Nanobody replacements against a BrnT family toxin

Target, a bacterial BrnT family toxin: MPDLRRSERLPWARPMLDNADAMEVLDWDFKEGDGIVKTYVWLKDFDYLMVLKKYPDGRRRLITSFWVEYQNTRRKLEKKYDRRIR

Starting nanobody binder, numbered sequentially along the chain: QVQLVESGGGLVQTGDSLRLSCAASGRTDGIIVMGWFRQAPGKERELVAAIDTETGTTYYADFAKGRFTISRDNAKNMLYLRMSSLKPEDTAVYYCAAIRFRLEGGRLTISGYWGQGTQVTVSS

Co-folded model of the target and the binder:
């Protein structure tokens, strides 16, 4: 099984929730100011964010993950979501 | 494919301590986050504390800081919540939760799992 935490380039398709209870998960692609496209996965119930680099072949590699502790950070994420690649 | 079973709840008095346990079994590879949530009658379920399974970094709700400690035993797939200085407002059903990433056939699946809950009641 590929390991998300070992900095591997993972095959990617849009995440699907496979659970009996609703969990709020947002996922989106966003083109940064430097032209790099990143994939964000925000586990909102846990307030936990993963940021992955998107490669031209569609694979992703985990860049960082962290707790969304501050309202300012949360507001910035919401703005990126609003401007997501559709 | 992941089963979460909580234990350790009960009736205690204000000021007491209590340790909750959560046993994870089944397909536990790929669990990236575990946490404790609670739900009091008439209220929404709320995050209490969470832990990143790889780095061990933790997150606490404001009401939990300084009173509650989340920890995990990776070898036994056990998650713990040590609660101290308990107050009547901590009365709730406490749920263990986990997020698992699974990659099959080039498709990423995010699966969330909840335990059945354990009741904590704190009397005056």

All structures here are computer models, and the binding effects estimated from them have not been tested by experiment.

Trial 1. Binder S111, in CDR3, only grazes target D18. Suppose we introduce S111L: what happens to binding? Prediction: binding stays put. The leucine finds no steady partner. Elsewhere, binder I110 gains target V41, while binder D52 loses its salt bridge to target R5. A larger hydrophobic side chain seems to add little without a surface to rest on. The starting design is retained.

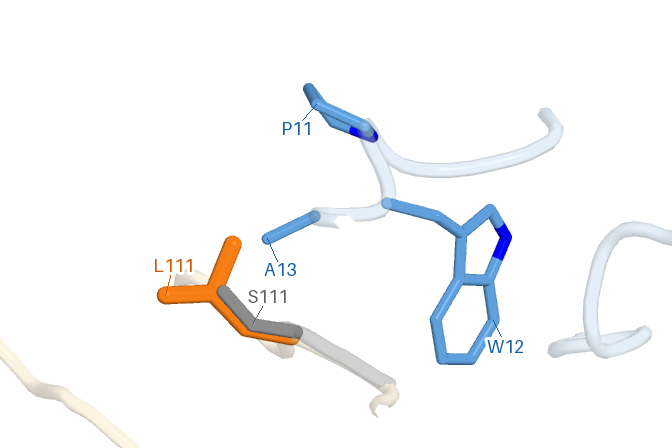
S111L near target P11, W12 and A13, with the old binder overlaid on the new pose, the old side chain gray, the new one orange and target residues blue. These views use one predicted model apiece and draw its polar contacts as dashes; the text goes by what most predictions agree on, which may be fewer bonds.

Trial 2. Binder V33, in CDR1, lies against target F46, Y48 and W67. What happens to binding in the V33A variant? Prediction: it likely stays about the same. Alanine keeps Y48 and W67 but loses F46. The pose shifts, and binder L47 and A50 also leave F46, while binder I32 and I99 reach target Y48. These gains and losses may cancel. V33 stays.

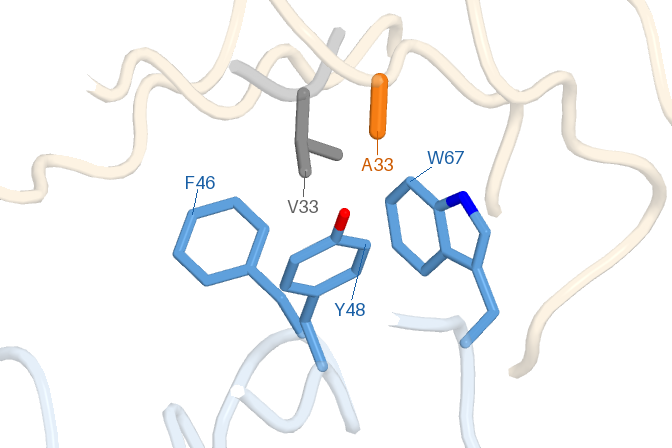
V33A beside target F46, Y48 and W67.

Trial 3. Binder D52, in CDR2, forms a salt bridge with target R5 and a hydrogen bond with target Y48. What would you expect from D52L? Prediction: expect stronger binding. Leucine gives up both polar bonds and packs against target Y48 and W67, which binder V33 no longer touches. This aromatic surface probably suits a hydrophobic neighbor better than a carboxylate, which is costly to strip of water. The D52L variant becomes the best design so far.

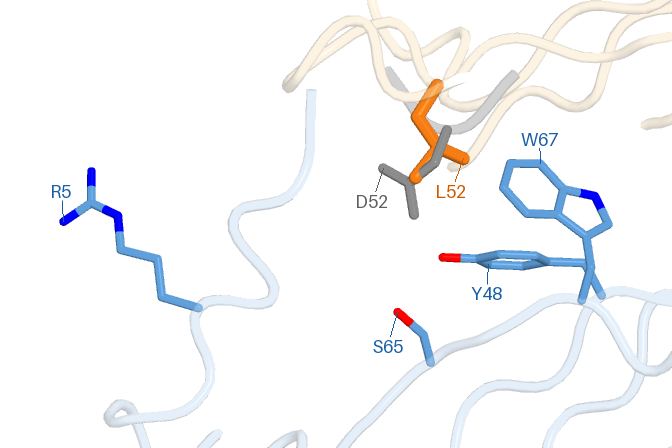
D52L with target R5, Y48, S65 and W67.

Trial 4. Binder G112, in CDR3, makes a backbone hydrogen bond to target N19. What verdict would you give G112I? Prediction: strongly unfavorable; binding falls sharply. Isoleucine keeps the bond and touches target M23, but binder W114 loses M23. The branched side chain may displace the tryptophan or restrict a backbone that needs glycine's freedom. G112 stays.

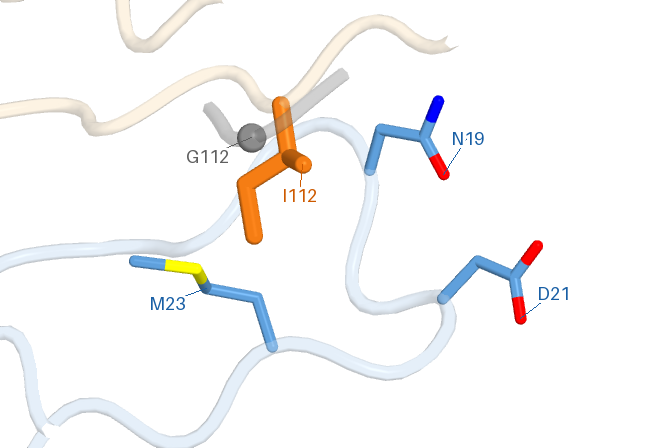
G112I near target N19, D21 and M23.

Trial 5. Binder L52 now rests on target Y48 and W67. If we introduce L52W, what happens to binding? Prediction: binding decreases. Tryptophan contacts target F66 instead, and the pose shifts, with binder V33 and F37 leaving target F46 and gaining W67. The large ring probably cannot fit where leucine sits. L52 stays.

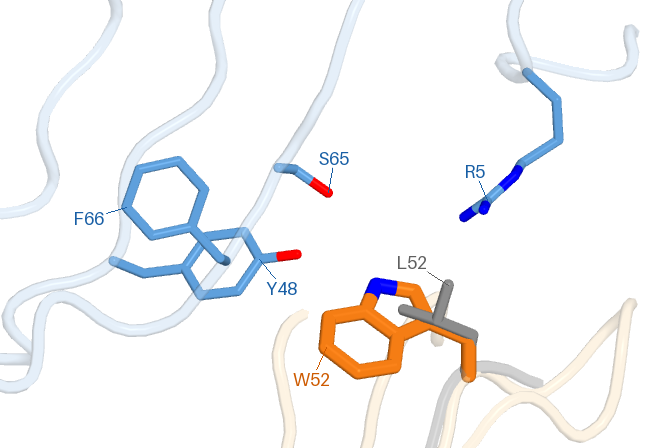
L52W near target R5, Y48, S65 and F66, with the old binder overlaid on the new pose.

Trial 6. Binder A97, at the base of CDR3, touches target F46. How does the A97I variant bind? Prediction: binding likely drops a long way. Isoleucine still touches F46, and binder W114 joins it, but binder V33 and L47 lose that ring and binder F37 loses target D45. The added bulk seems to crowd F46 out of its place among the binder's side chains. A97 stays.

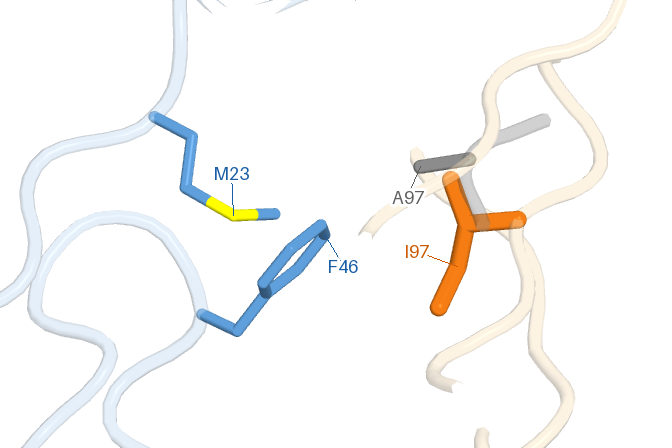
A97I beside target M23 and F46.

Trial 7. Binder F101, in CDR3, packs against target L4 and M50. What would you expect if F101Y were applied? Prediction: expect much weaker binding. Tyrosine keeps L4 but loses M50, and binder V33 and L47 lose target F46. A new salt bridge from binder R102 to target D18 does not make up for this. The added hydroxyl may be poorly accommodated in these nonpolar surroundings. F101 stays.

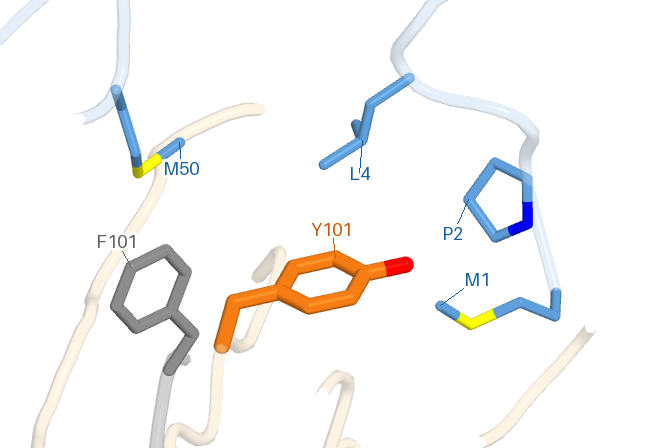
F101Y with target M1, P2, L4 and M50.

Trial 8. Starting again from binder F101 on target L4 and M50, what is your verdict on F101M? Prediction: neutral; binding is flat. Methionine keeps M50 and trades L4 for target P2. Together with trial 7, this suggests that a nonpolar side chain reaching M50 matters more than an aromatic ring. The replacement is not carried forward.

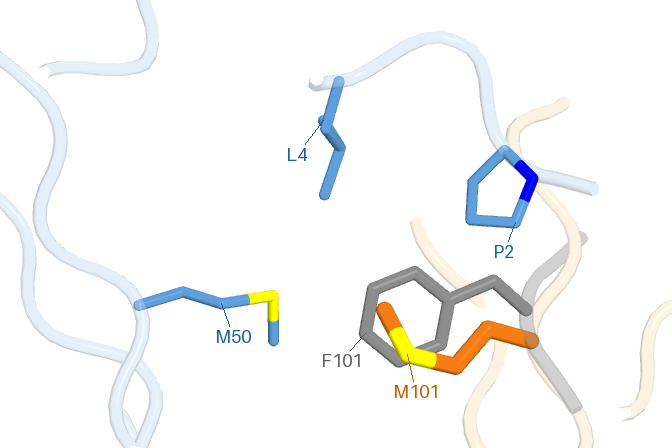
F101M with target P2, L4 and M50.

Trial 9. Binder I31, in CDR1, just brushes target M1. Suppose we introduce I31Y: what happens to binding? Prediction: binding decreases. Tyrosine makes no lasting target contact. Binder V33 gains target W67 and binder I110 loses target V25, but these changes do not clearly explain the decline. I31 stays.

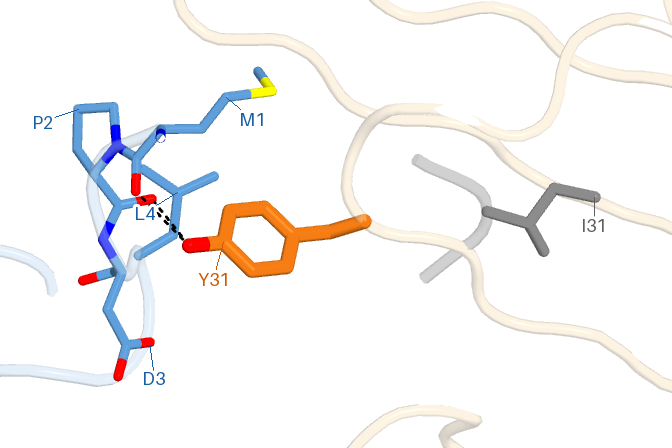
I31Y near target M1, P2, D3 and L4, with the old binder overlaid on the new pose.

Trial 10. Binder L52 sits against target Y48 and W67. What happens to binding in the L52V variant? Prediction: it likely holds steady. Valine keeps both partners, although the pose shifts and binder L103 moves from target P2 to R60. A smaller aliphatic side chain appears able to cover the same aromatic patch. With no clear gain, L52 stays.

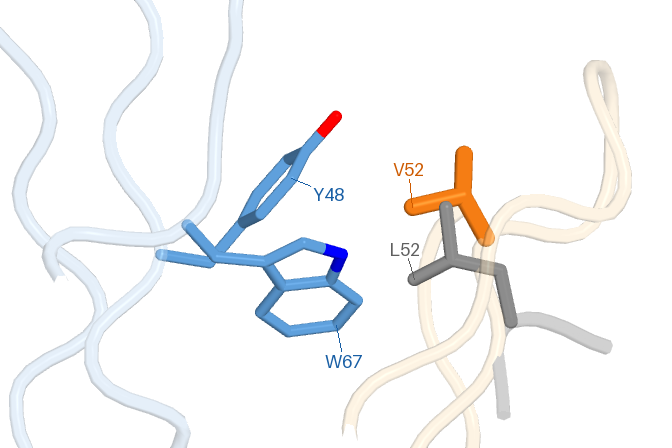
L52V against target Y48 and W67.

Trial 11. Binder A97 offers only a methyl group to target F46. What would you expect from A97Q? Prediction: expect far weaker binding. Glutamine maintains the contact, but binder A50, I110 and W114 lose target F46, V25 and M23, respectively. Since both polar glutamine and nonpolar isoleucine fare badly, limited room is the likely common cause. A97 stays.

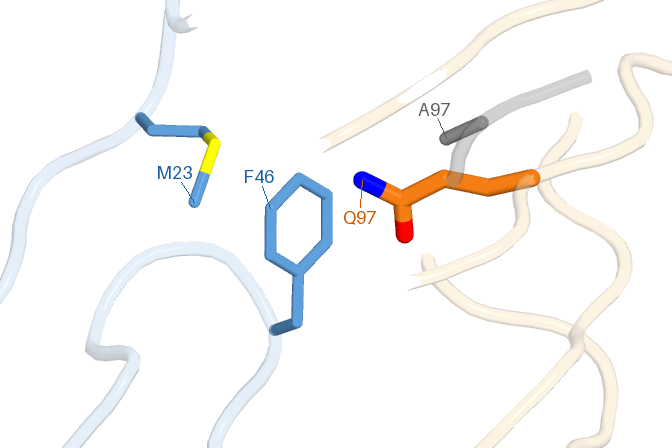
A97Q beside target M23 and F46.

Trial 12. Binder I99, in CDR3, touches target M23, L43 and F46. What verdict would you give I99W? Prediction: very unfavorable; binding drops steeply. Tryptophan keeps all three and adds target V25, while binder I110 loses V25 and binder F101 loses target L4. The ring probably overfills this hydrophobic site, making its extra contact at its neighbors' expense. I99 stays.

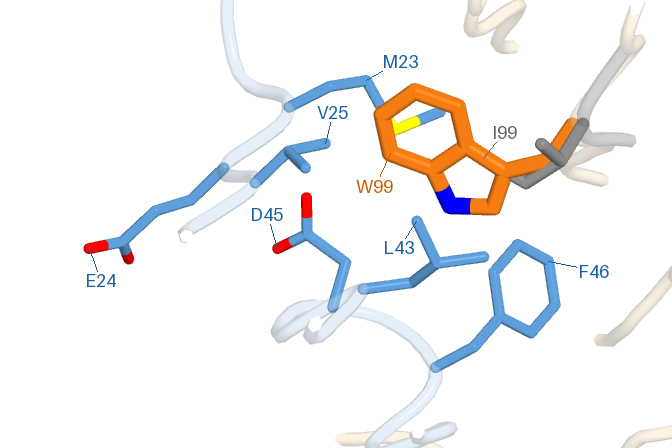
I99W among target M23, V25, L43, D45 and F46.

Trial 13. Binder L52 covers target Y48 and W67. If we introduce L52Y, what happens to binding? Prediction: binding decreases. Tyrosine leaves both, touching target P2 and hydrogen bonding to the backbone of target S65. As with tryptophan, the pose shifts and binder V33 and F37 lose target F46. The site appears to suit compact aliphatic side chains better than large rings. L52 stays.

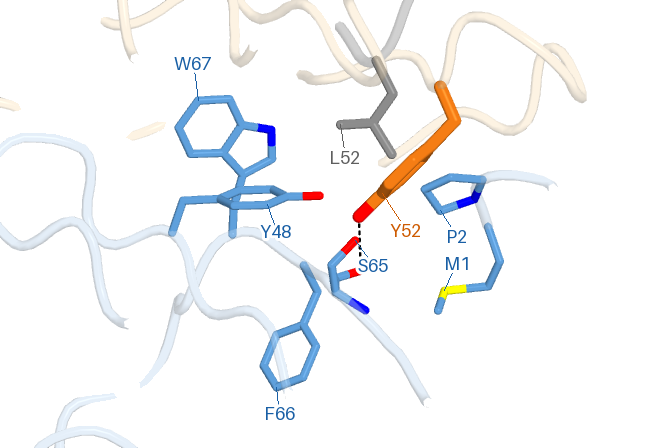
L52Y near target P2, Y48, S65 and W67.

Trial 14. Binder L108, in CDR3, lies on target P15 and shares a backbone hydrogen bond with target M16. How does the L108E variant bind? Prediction: binding likely falls a great deal. Glutamate loses both interactions and lies by target L10 and W12, while binder L103 and I110 lose target P2 and V25. A charge probably sits poorly on this nonpolar stretch and unsettles the loop. L108 stays.

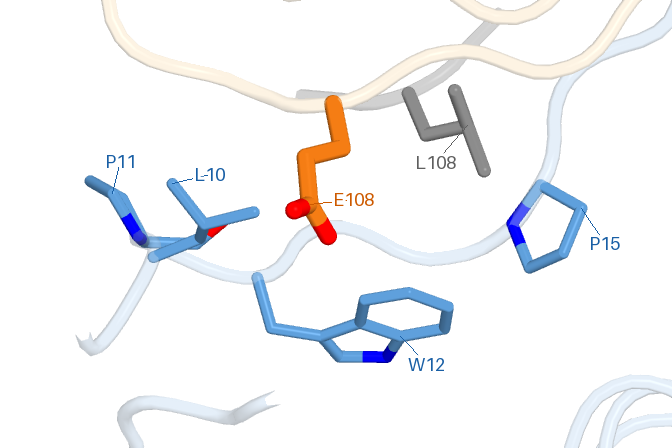
L108E near target L10, P11, W12 and P15.

Trial 15. Binder I110, in CDR3, packs against target P15 and V25 and makes backbone hydrogen bonds with target M16 and D18. What would you expect from I110M? Prediction: expect much weaker binding. Methionine keeps the packing and adds target L43, but loses the backbone bond to D18, although binder S111 now bonds to that residue. Branched isoleucine may hold the backbone in position better than flexible methionine does. I110 stays.

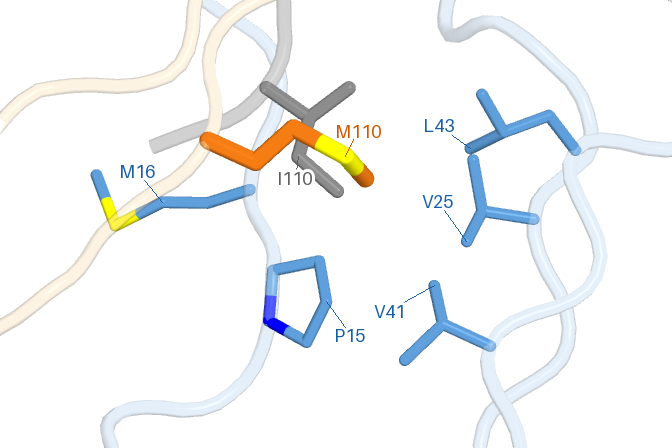
I110M with target P15, M16, V25, V41 and L43.

Trial 16. Binder I31 has only its faint contact with target M1. What is your verdict on I31N? Prediction: unfavorable; binding goes down. Like tyrosine, asparagine has no steady partner, and binder I110 again loses target V25. Isoleucine might help shape the binder's own loop, but the contacts leave the cause open. I31 stays.

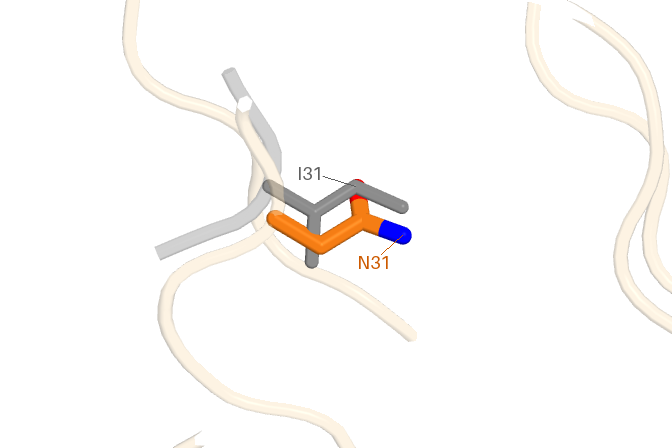
I31N, with no target residue close enough to be drawn.

Trial 17. Binder G106, in CDR3, shares a backbone hydrogen bond with target A13. Suppose we introduce G106Y: what happens to binding? Prediction: binding increases. The pose shifts, and tyrosine lies along target D57, G58 and R59, with a backbone hydrogen bond to target R60. Binder L103 moves from target P2 to R60, and binder I32 gains target M50. Similar rearrangements brought no gain in trial 10, so tyrosine's own contacts probably account for the benefit. G106Y joins D52L in the best design so far.

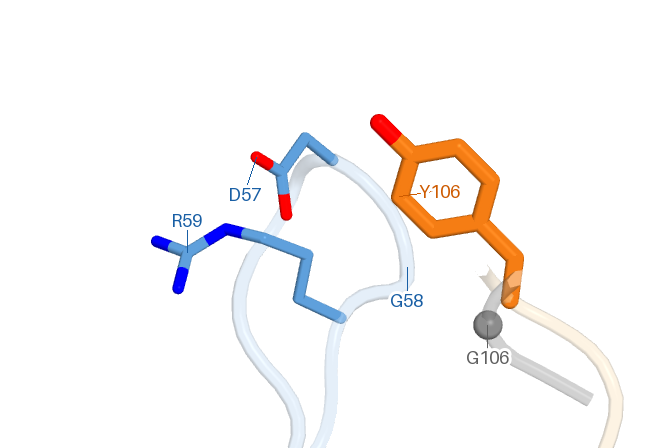
G106Y against target D57, G58 and R59, with the old binder overlaid on the new pose.

Trial 18. Binder Y59, in CDR2, rests on target W67 and E69. What happens to binding in the Y59H variant? Prediction: it likely goes up. Histidine keeps W67, gives up E69, and both packs against and hydrogen bonds to target D47. The smaller ring seems to place a hydrogen bond donor near the carboxylate while preserving aromatic contact. Y59H is added to the best design so far.

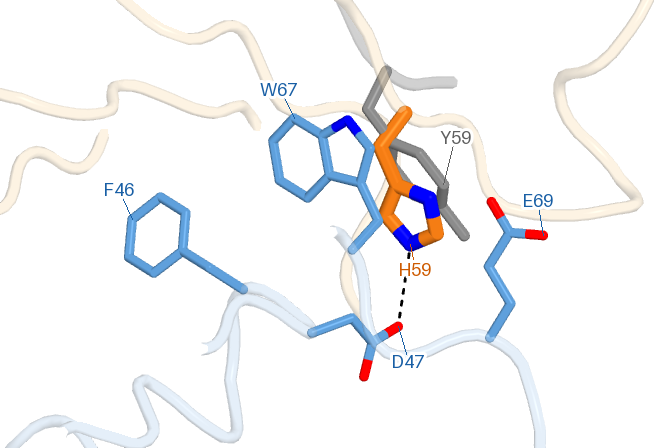
Y59H with target F46, D47, W67 and E69.

Trial 19. Binder T57, in CDR2, makes only glancing contact with target W67. What would you expect from T57W? Prediction: expect roughly unchanged binding. Tryptophan engages W67 no better. Binder T58 gains a backbone hydrogen bond to W67, while binder R45 and W114 lose their polar bonds to target D21, changes that may offset each other. T57 stays.

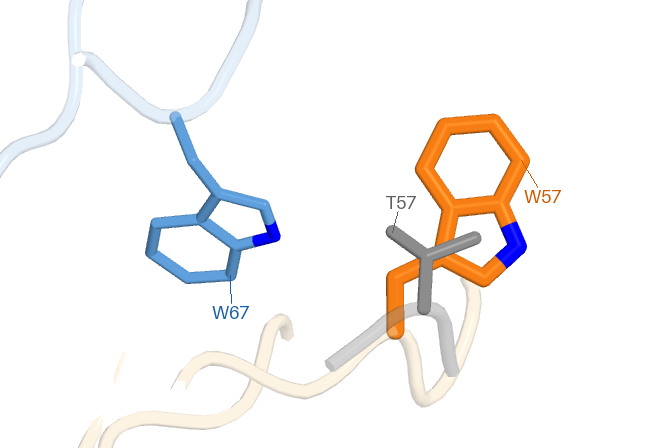
T57W beside target W67.

The best design overall carries D52L, G106Y and Y59H. It is predicted to bind far better than the starting design, and its interface is modeled with confidence.

Final binder: QVQLVESGGGLVQTGDSLRLSCAASGRTDGIIVMGWFRQAPGKERELVAAILTETGTTHYADFAKGRFTISRDNAKNMLYLRMSSLKPEDTAVYYCAAIRFRLEGYRLTISGYWGQGTQVTVSS

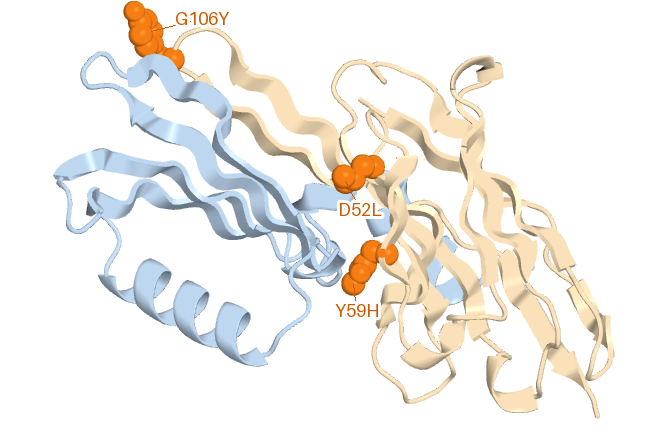
The whole final complex, with the target pale blue, the binder pale orange and the side chains that differ from the start as orange spheres.

The predictions favor a binder that fits closely around target F46, using V33, A97, I99 and framework residues F37 and L47. Binder position 97 appears to need a small side chain. Isoleucine suits position 99, against target M23, L43 and F46, and position 110, against target V25 and V41. Target M50 favors a nonpolar partner at binder position 101, either phenylalanine or methionine.

Around this core, the models favor leucine or valine at binder position 52 for target Y48 and W67, histidine at 59 for target D47, and tyrosine at 106 for target D57 through R60. Binder R45 and W114 add polar bonds to target D21.

The predictions argue against large rings at binder positions 52 and 99, added bulk at 97 and 112, tyrosine at 101 and methionine at 110. They also disfavor glutamate at 108 and tyrosine or asparagine at 31, though these were tried only before G106Y shifted the pose. Across these models, a new contact is a poor bargain when it costs the packing around it.